Engineer: The target is a phage virion morphogenesis protein from Gammaproteobacteria, possibly just one domain of it, and the binder is a 74-residue minibinder.

Target sequence: MAGTALKFDLNQLRSLDKRLEKLGDLDREGLLEGLGAEGESQTRRRIQEEKRGPDGAAWPDWSARYAGTRHGGHSLLLGEGDLLDSIQSRVSGGRVEWGSNLVYAAIHQFGGAGVGSNIPERAYLGISSANEEDLDAVVDDWLRTQEGGL

Starting binder: DDEEFEEKMEELDRKIEEVVAAILAKIREQLMRSAGKSKNGFMIDLPPIEDLFEELKFLLMAKAKLEEEYEKRQ

Structure prediction before any mutation:
């Protein structure tokens, strides 16, 4: 035989199965809550600080006319804070979601060209490479918590 | 002995990392499917990962058992 097969002893499996009966299920809701919180945080950071889409491309600047109507407390996608304040996460039924329920948020995500508006695309939702790393870290941290519960 | 214990622990840790990576891959796949479908947000259903959760529980228990056996030898 050229290699070593992984062996599982039936008595070993029965022993592990008996110990698993004493444990509760892994905390799926906690994982989803962690992923939702991270997604929410990443989205808010994008709006507040990064000003870049998930692909790394900087959001288009304001037109000169529109810039003239703004003041130092305003920035791209951050006027009175309505979009920023609307970013929420929610877990229910094996699902996590995050984003905004504001009616006009889609115009910023996709741009207004499809509905006759000249608002440029400024995607605030999405997963960048850095976001993937942080989501990986959420799962790793959750795993360590599960290991400690065993 | 100490070397055998370390080798077995490394193998279990490697398998655990593989299962965690598989869970992440399924979550990432679901994220990609959701992108651009919602006008107002991201929505992710947890993909079917029950088999992966069961494998993870098995590996964690095998690790705990190995640690317990090693302690008894000390």
């Amino acid at each position: 035989m050229a290699g070593t097969a992984l062996k599982f002893d039936l008595n070993q499996l029965r022993s592990l199965d008996k110990r698993l009966e004493k444990l509760g299920d892994l905390d799926r809701e906690g994982l989803l809550e962690g992923l939702g919180a991270e997604g929410e945080s990443q989205t808010r950071r994008r709006i507040q600080e990064e000003k870049r889409g998930p692909d790394g491309a900087a959001w288009p600047d304001w037109s000169a006319r529109y810039a003239g109507t703004r003041h130092g407390g305003h920035s791209l996608l951050l006027g009175e804070g309505d979009l920023l304040d609307s970013i929420q996460s929610r877990v229910s039924g094996g699902r996590v979601e995050w984003g905004s329920n504001l009616v006009y948020a889609a115009i910023h995500q996709f741009g207004g060209a499809g509905v006759g508006s000249n608002i440029p695309e400024r995607a605030y939702l999405g997963i960048s490479s850095a976001n993937e790393e942080d989501l990986d870290a959420v799962v790793d941290d959750w795993l360590r918590t599960q290991e400690g519960g065993l | 002995d100490d070397e055998e214990f370390e080798e077995k622990m490394e193998e279990l840790d490697r398998k655990i990392e593989e299962v965690v990576a598989a869970i992440l891959a399924k979550i990432r796949e679901q994220l990609m499917r959701s992108a651009g479908k919602s006008k107002n947000g991201f929505m992710i259903d947890l993909p079917p990962i029950e088999d992966l959760f069961e494998e993870l529980k098995f590996l964690l228990m095998a690790k705990a058992k190995l640690e317990e056996e090693y302690e008894k030898r000390q």

What does the site look like?

Analyst: It combines an exposed strand edge with helical surfaces where hydrophobic and charged residues mix. Binder residues 42 to 44 pair with the target strand at Val96 and Trp98. The binder's first helix lies against target Asp136, Val139 and Leu143, and its second reaches Leu26, Arg28 and Trp142. All structures and outcomes here are computational predictions, so any gain, loss or preservation of binding is computed, not measured.

Engineer: What does L24S do in the first helix?

Analyst: The variant ranks level with the parent sequence, which stays. Leu24 rests against target Asp136 and Val139, while serine hydrogen-bonds to Asp140 instead. The polar contact may offset the lost packing.

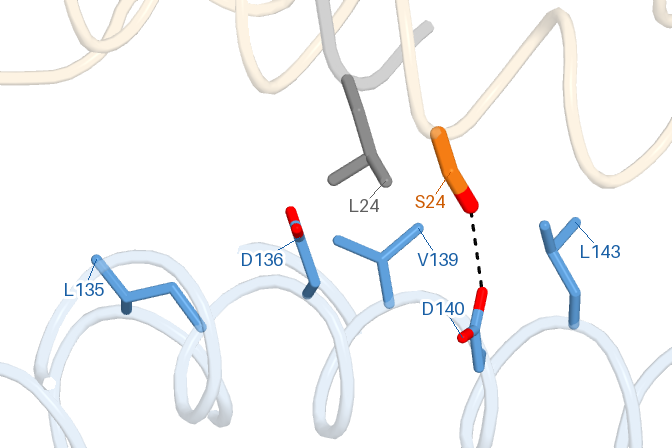
L24S is shown near target Asp136, Val139 and Asp140, with the old side chain gray, the new one orange and target residues blue. Throughout, dashed lines are the polar contacts of just the one model drawn; the description keeps to bonds found in a majority of the models.

Engineer: And K65S, in the second helix?

Analyst: No change in binding is predicted. Lys65 only grazes target Gln12 and Arg19. Serine forms a hydrogen bond to Arg19, apparently too little to matter.

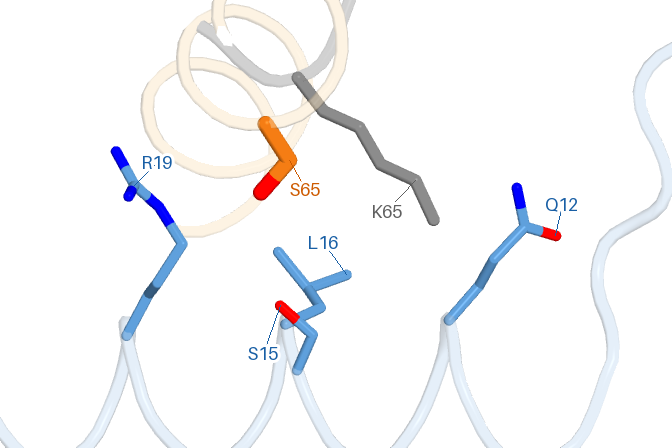
K65S is shown with target Gln12 and Arg19.

Engineer: What about L24T with S38D?

Analyst: The pair is expected neither to help nor to hurt. Thr24 keeps target Asp136 but loses Val139, and loop residue 38 gives up a faint contact with Phe110. The binder repositions, losing backbone bonds to target Trp98 and Ser100 while its first helix gains contacts, a possible trade.

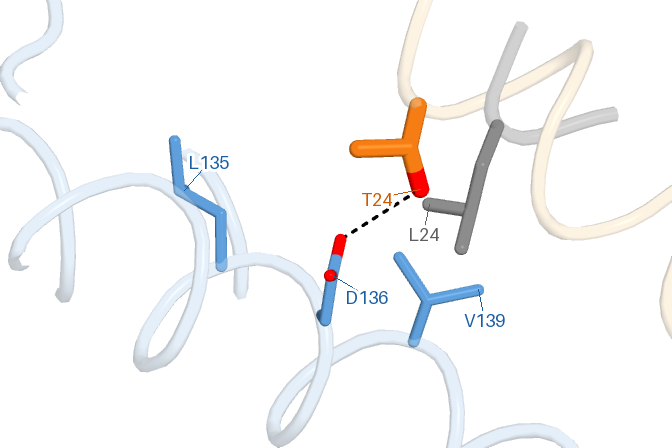
L24T is shown with target Leu135, Asp136 and Val139.

Engineer: How does L24K fare with F53L?

Analyst: This variant is predicted to improve binding and becomes the parent sequence. Lys24 retains leucine's contacts with target Asp136 and Val139 and adds a salt bridge to Asp140. A long carbon chain with a positive tip plausibly suits that greasy, acidic patch. In the second helix, Leu53 keeps target Arg28 but lets go of Leu26 and Trp142, and binder Leu56 picks up Trp142. Neither substitution can be credited alone.

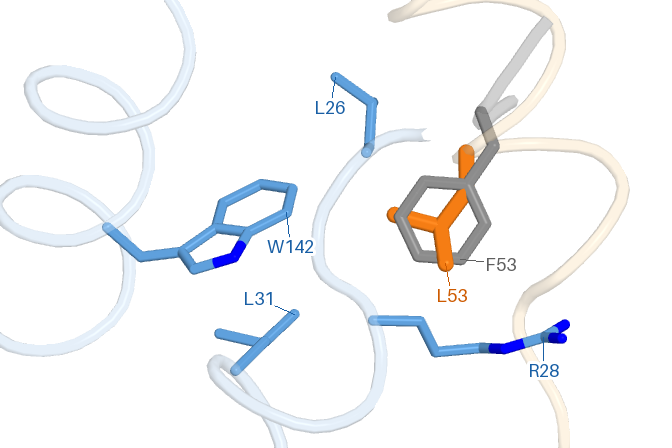
F53L is shown with target Leu26, Arg28 and Trp142.

Engineer: What happens with F42Y, on the pairing strand?

Analyst: Its rank is essentially unchanged. In this parent sequence, Phe42 only brushes the target around Trp98 and Leu125. Tyrosine reaches Ala106 and Phe110 and bonds through its backbone to Ser100 as the strand slides. Binder Arg28 loses its salt bridge to target Asp136, perhaps cancelling the gain.

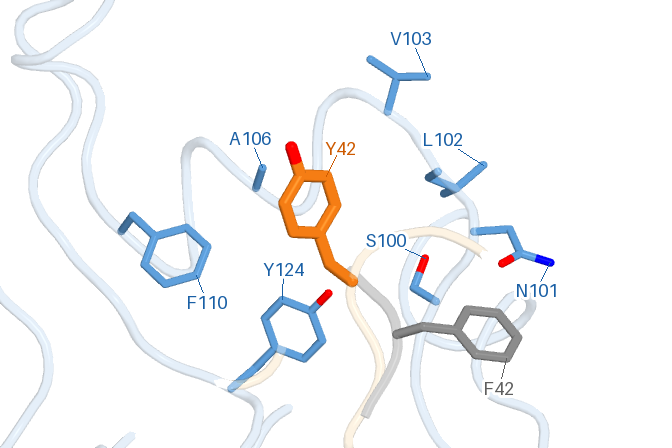
F42Y is shown with target Ser100, Ala106 and Phe110.

Engineer: And R28H, in the binder's first helix?

Analyst: Predicted affinity holds steady. Histidine replaces the salt bridge to target Asp136 with a hydrogen bond and touches Glu132, in an altered placement. The bridge seems replaceable.

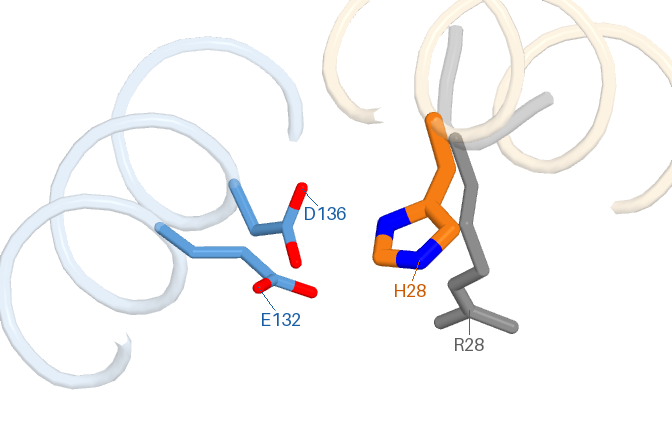
R28H is shown with target Glu132 and Asp136, the old binder overlaid on the new pose.

Engineer: What about L53W with A62R?

Analyst: The two leave the ranking about where it is. Tryptophan trades leucine's contact with target Arg28 for Asp25, Leu26, Trp142 and Gln146. The binder moves and its Leu56 loses Leu26 and Trp142, so the ring may merely take over a neighbor's job. Position 62 makes no lasting contact either way.

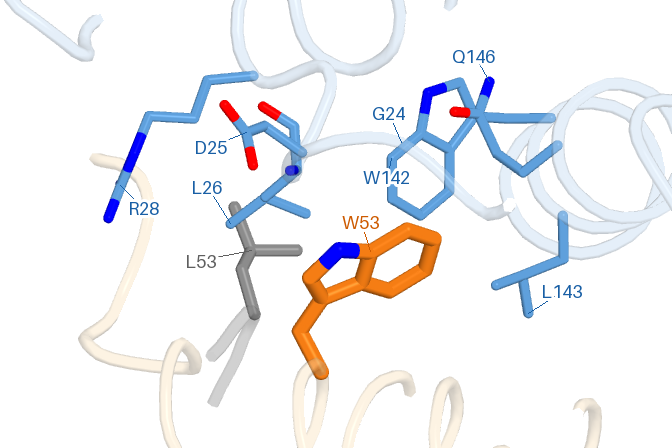
L53W is shown with target Asp25, Leu26, Trp142 and Gln146.

Engineer: How do K15R and I27S do in the first helix?

Analyst: They are expected to preserve binding. Arg15 drops lysine's contact with target Leu6. Ile27 skims target Leu35 and Val139, and serine settles against Leu35 as the binder moves. Neither position looks decisive here.

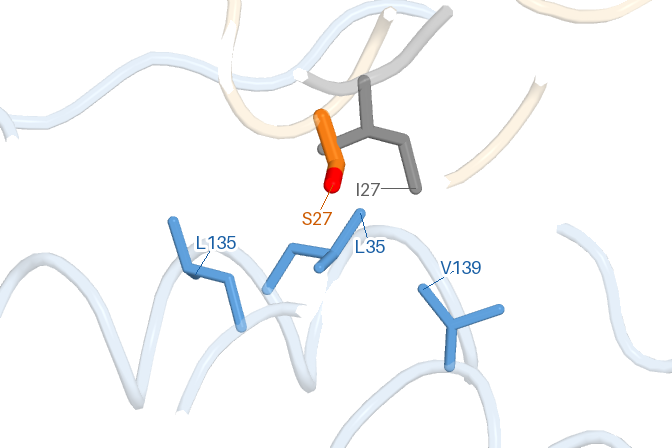
I27S is shown with target Leu35, Leu135 and Val139.

Engineer: And R28E with F42M?

Analyst: By the score, it is a tie. Glu28 puts a negative charge beside target Asp136 where arginine makes a salt bridge, while Met42 firms up a faint contact with Leu125. Either the effects offset each other or that bridge contributes little.

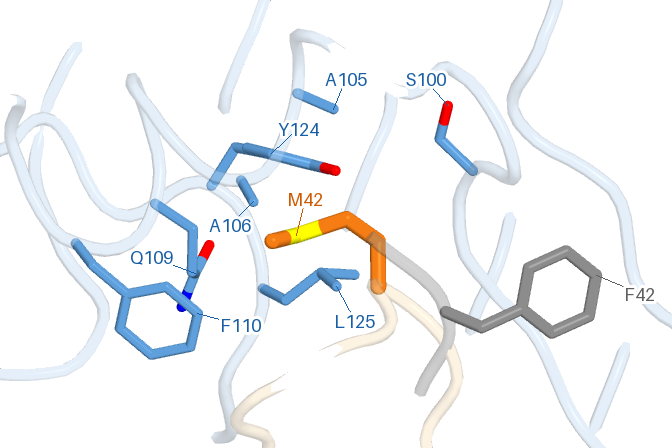
F42M is shown with target Phe110, Tyr124 and Leu125.

Engineer: What does L12F with K57P do?

Analyst: The predicted effect is neutral. Phe12 loses leucine's marginal contact with target Leu6. Pro57 gives up the salt bridge to target Asp25 but keeps Leu26 and adds Leu23. Proline usually strains a helix, yet no net cost appears.

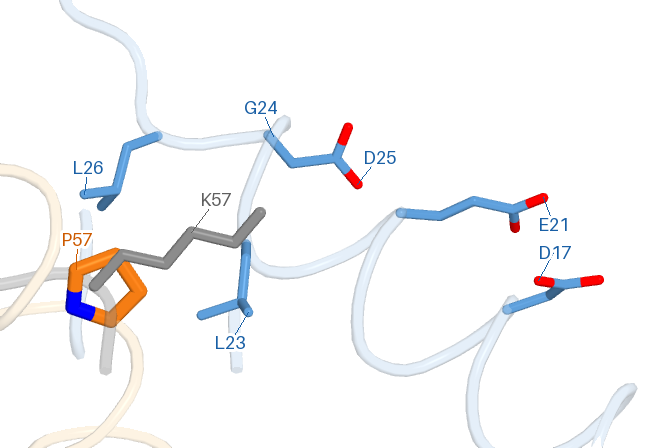
K57P is shown with target Leu23, Asp25 and Leu26.

Engineer: Suppose F42Y comes with I23F?

Analyst: That variant ranks alongside the parent sequence. Phe23 just reaches target Trp142, where isoleucine has no stable partner, and Tyr42 now leans on Leu125. Binder Asp45 loses its packing with target Arg95, and the extra bulk brings no evident benefit.

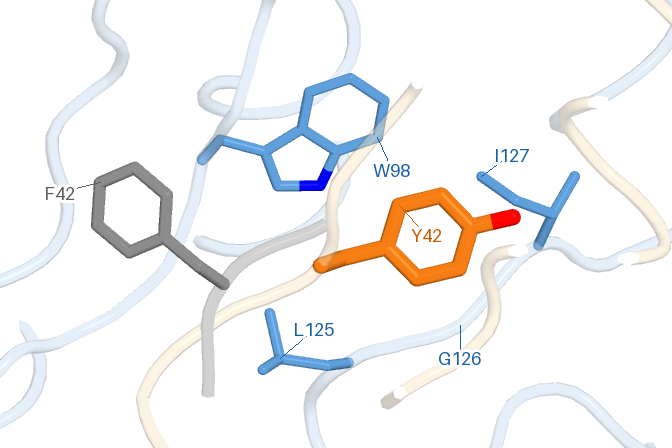
F42Y is shown with target Trp98 and Leu125, the old binder overlaid on the new pose.

Engineer: What about N40P, in the loop before the pairing strand?

Analyst: It is expected to enhance affinity and is carried forward. Asparagine lightly touches target Ser100, Asn101 and Leu102, and proline is similarly light on Ser100, Asn101 and Val103, so direct contacts explain little. The binder resettles, bringing its Phe42 against target Ala105 and its Met43 against Gly99 and Ser100. Proline restricts the backbone, so my inference is that it steadies the entry to the strand.

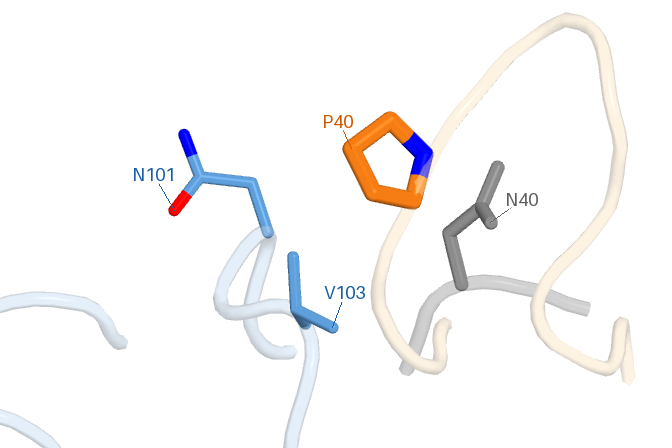
N40P is shown with target Asn101 and Val103.

Engineer: And M43V with E67R?

Analyst: The variant is superior by the score, making it the new parent sequence. Val43 keeps methionine's contacts with target Glu97, Trp98 and Gly99, losing Ser100, while Arg67 forfeits a salt bridge to target Arg19. Binder Pro40 now sits on target Val103, Leu46 makes a backbone hydrogen bond to Arg95, and Glu50 meets target Arg28. Valine's preference for strands could be responsible, but its effect isn't isolated.

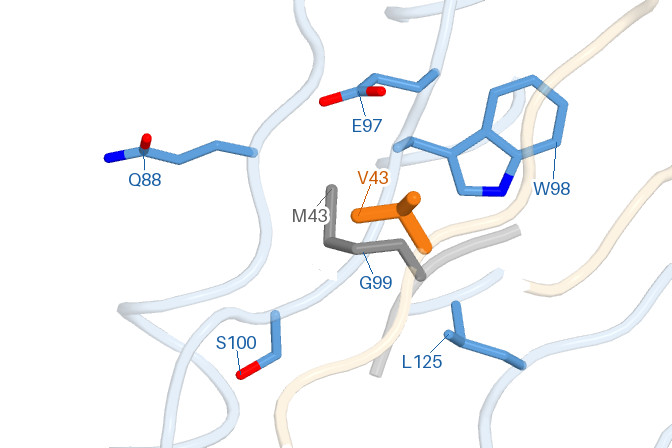
M43V is shown with target Glu97, Trp98, Gly99 and Ser100.

Engineer: How does R28Y fare with M61Q?

Analyst: No real difference in affinity is predicted. Tyr28 exchanges salt bridges to target Glu132 and Asp136 for packing against Ile127 and Glu132. In the second helix, Gln61 loses methionine's hold on target Leu20. The binder shifts and its Leu31 gains target Trp98 and Ile127, which may compensate.

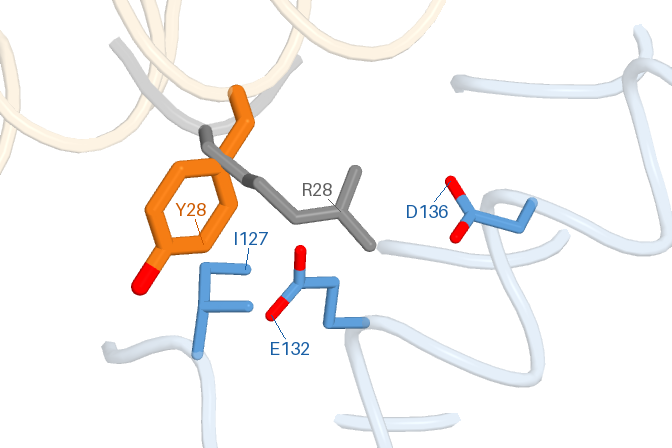
R28Y is shown with target Ile127, Glu132 and Asp136.

Engineer: And R28Q with R33E?

Analyst: These rank on a par with the parent sequence. Gln28 still touches target Glu132, without the salt bridges. On the binder's first strand, Arg33 is attracted to target Glu97 but lies near the positive Arg90. Glutamate engages neither, so an attraction and a repulsion vanish together as the binder moves.

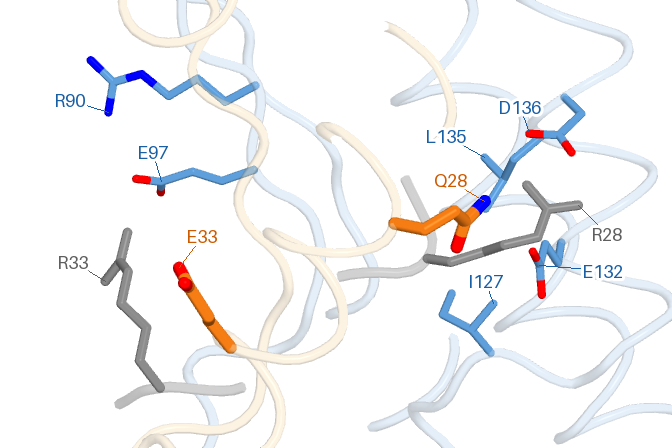
R28Q and R33E are shown with target Arg90, Glu97, Glu132 and Asp136.

Engineer: What if R33E is paired with K57Q?

Analyst: Binding is expected to stay much the same. Glu33 again makes no lasting contact, and the binder repositions. Gln57 keeps target Leu26, shedding both lysine's salt bridge to Asp25 and its closeness to the positive target Arg28. Those changes may balance.

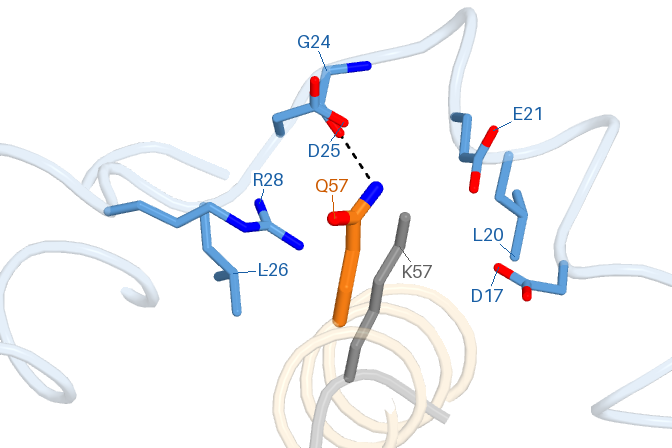
K57Q is shown with target Asp25, Leu26 and Arg28.

Engineer: What about L53Y with L66T?

Analyst: This pair is predicted to impair binding and is not kept. Tyr53 retains target Arg28 and Trp142 and adds Leu26, while position 66 stays off the interface. The binder shifts and its first helix loses target Leu135 and Val139, but that also happens in neutral variants, so contacts don't explain the drop. Size alone is doubtful too, since tryptophan is tolerated at 53. Threonine might weaken the helix, though the substitutions can't be separated.

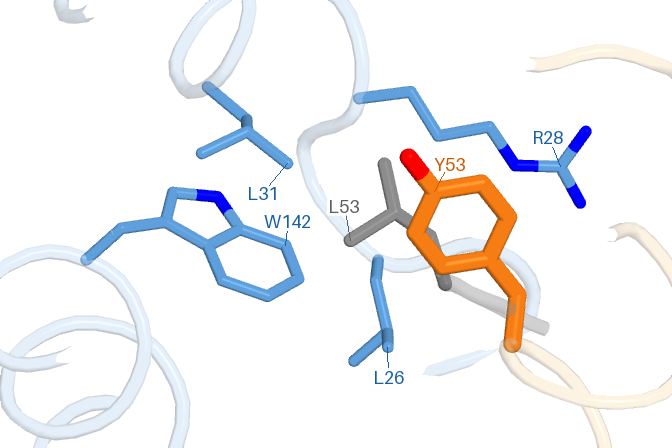
L53Y is shown with target Leu26, Arg28 and Trp142.

Engineer: Which design is best overall?

Analyst: The one carrying L24K, N40P, M43V, F53L and E67R. It ranks far higher than the start, with a confidently predicted interface.

Final binder: DDEEFEEKMEELDRKIEEVVAAIKAKIREQLMRSAGKSKPGFVIDLPPIEDLLEELKFLLMAKAKLREEYEKRQ

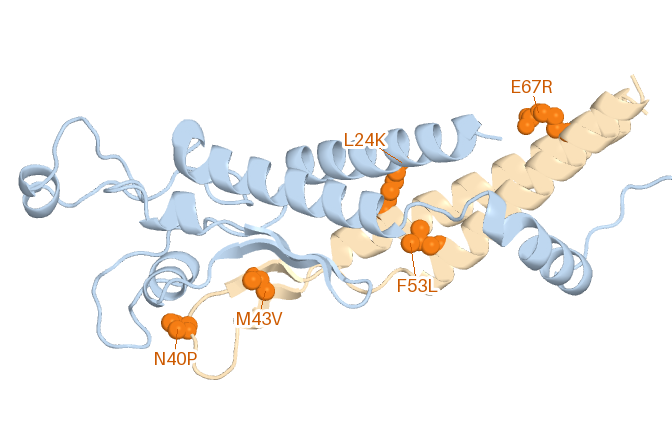
The whole final complex is shown with the target pale blue, the binder pale orange and side chains that differ from the start as orange spheres.

Engineer: So what does this target want from a binder?

Analyst: The predictions favor a paired strand flanked by helices. Binder Phe42, Ile44 and Leu46 bond through their backbones to target Ser100, Trp98 and Val96, two residues along from the starting register, and their hydrophobic side chains cover Phe110, Leu125 and Trp98. Proline at 40 has the clearest individual support, and valine at 43 is favored in combination.

On the first helix, the preferred design has Lys24 reaching target Asp140, with Ile23 and Ile27 against Val139 and Leu135. On the second, leucines at 53 and 56 cover target Trp142, while Glu50 and Glu54 pair with target Arg28. The salt bridges from binder positions 28, 33 and 57 appear negotiable. The predictions argue against combining Tyr53 with Thr66, and show no benefit from adding aromatic bulk merely to gain contacts.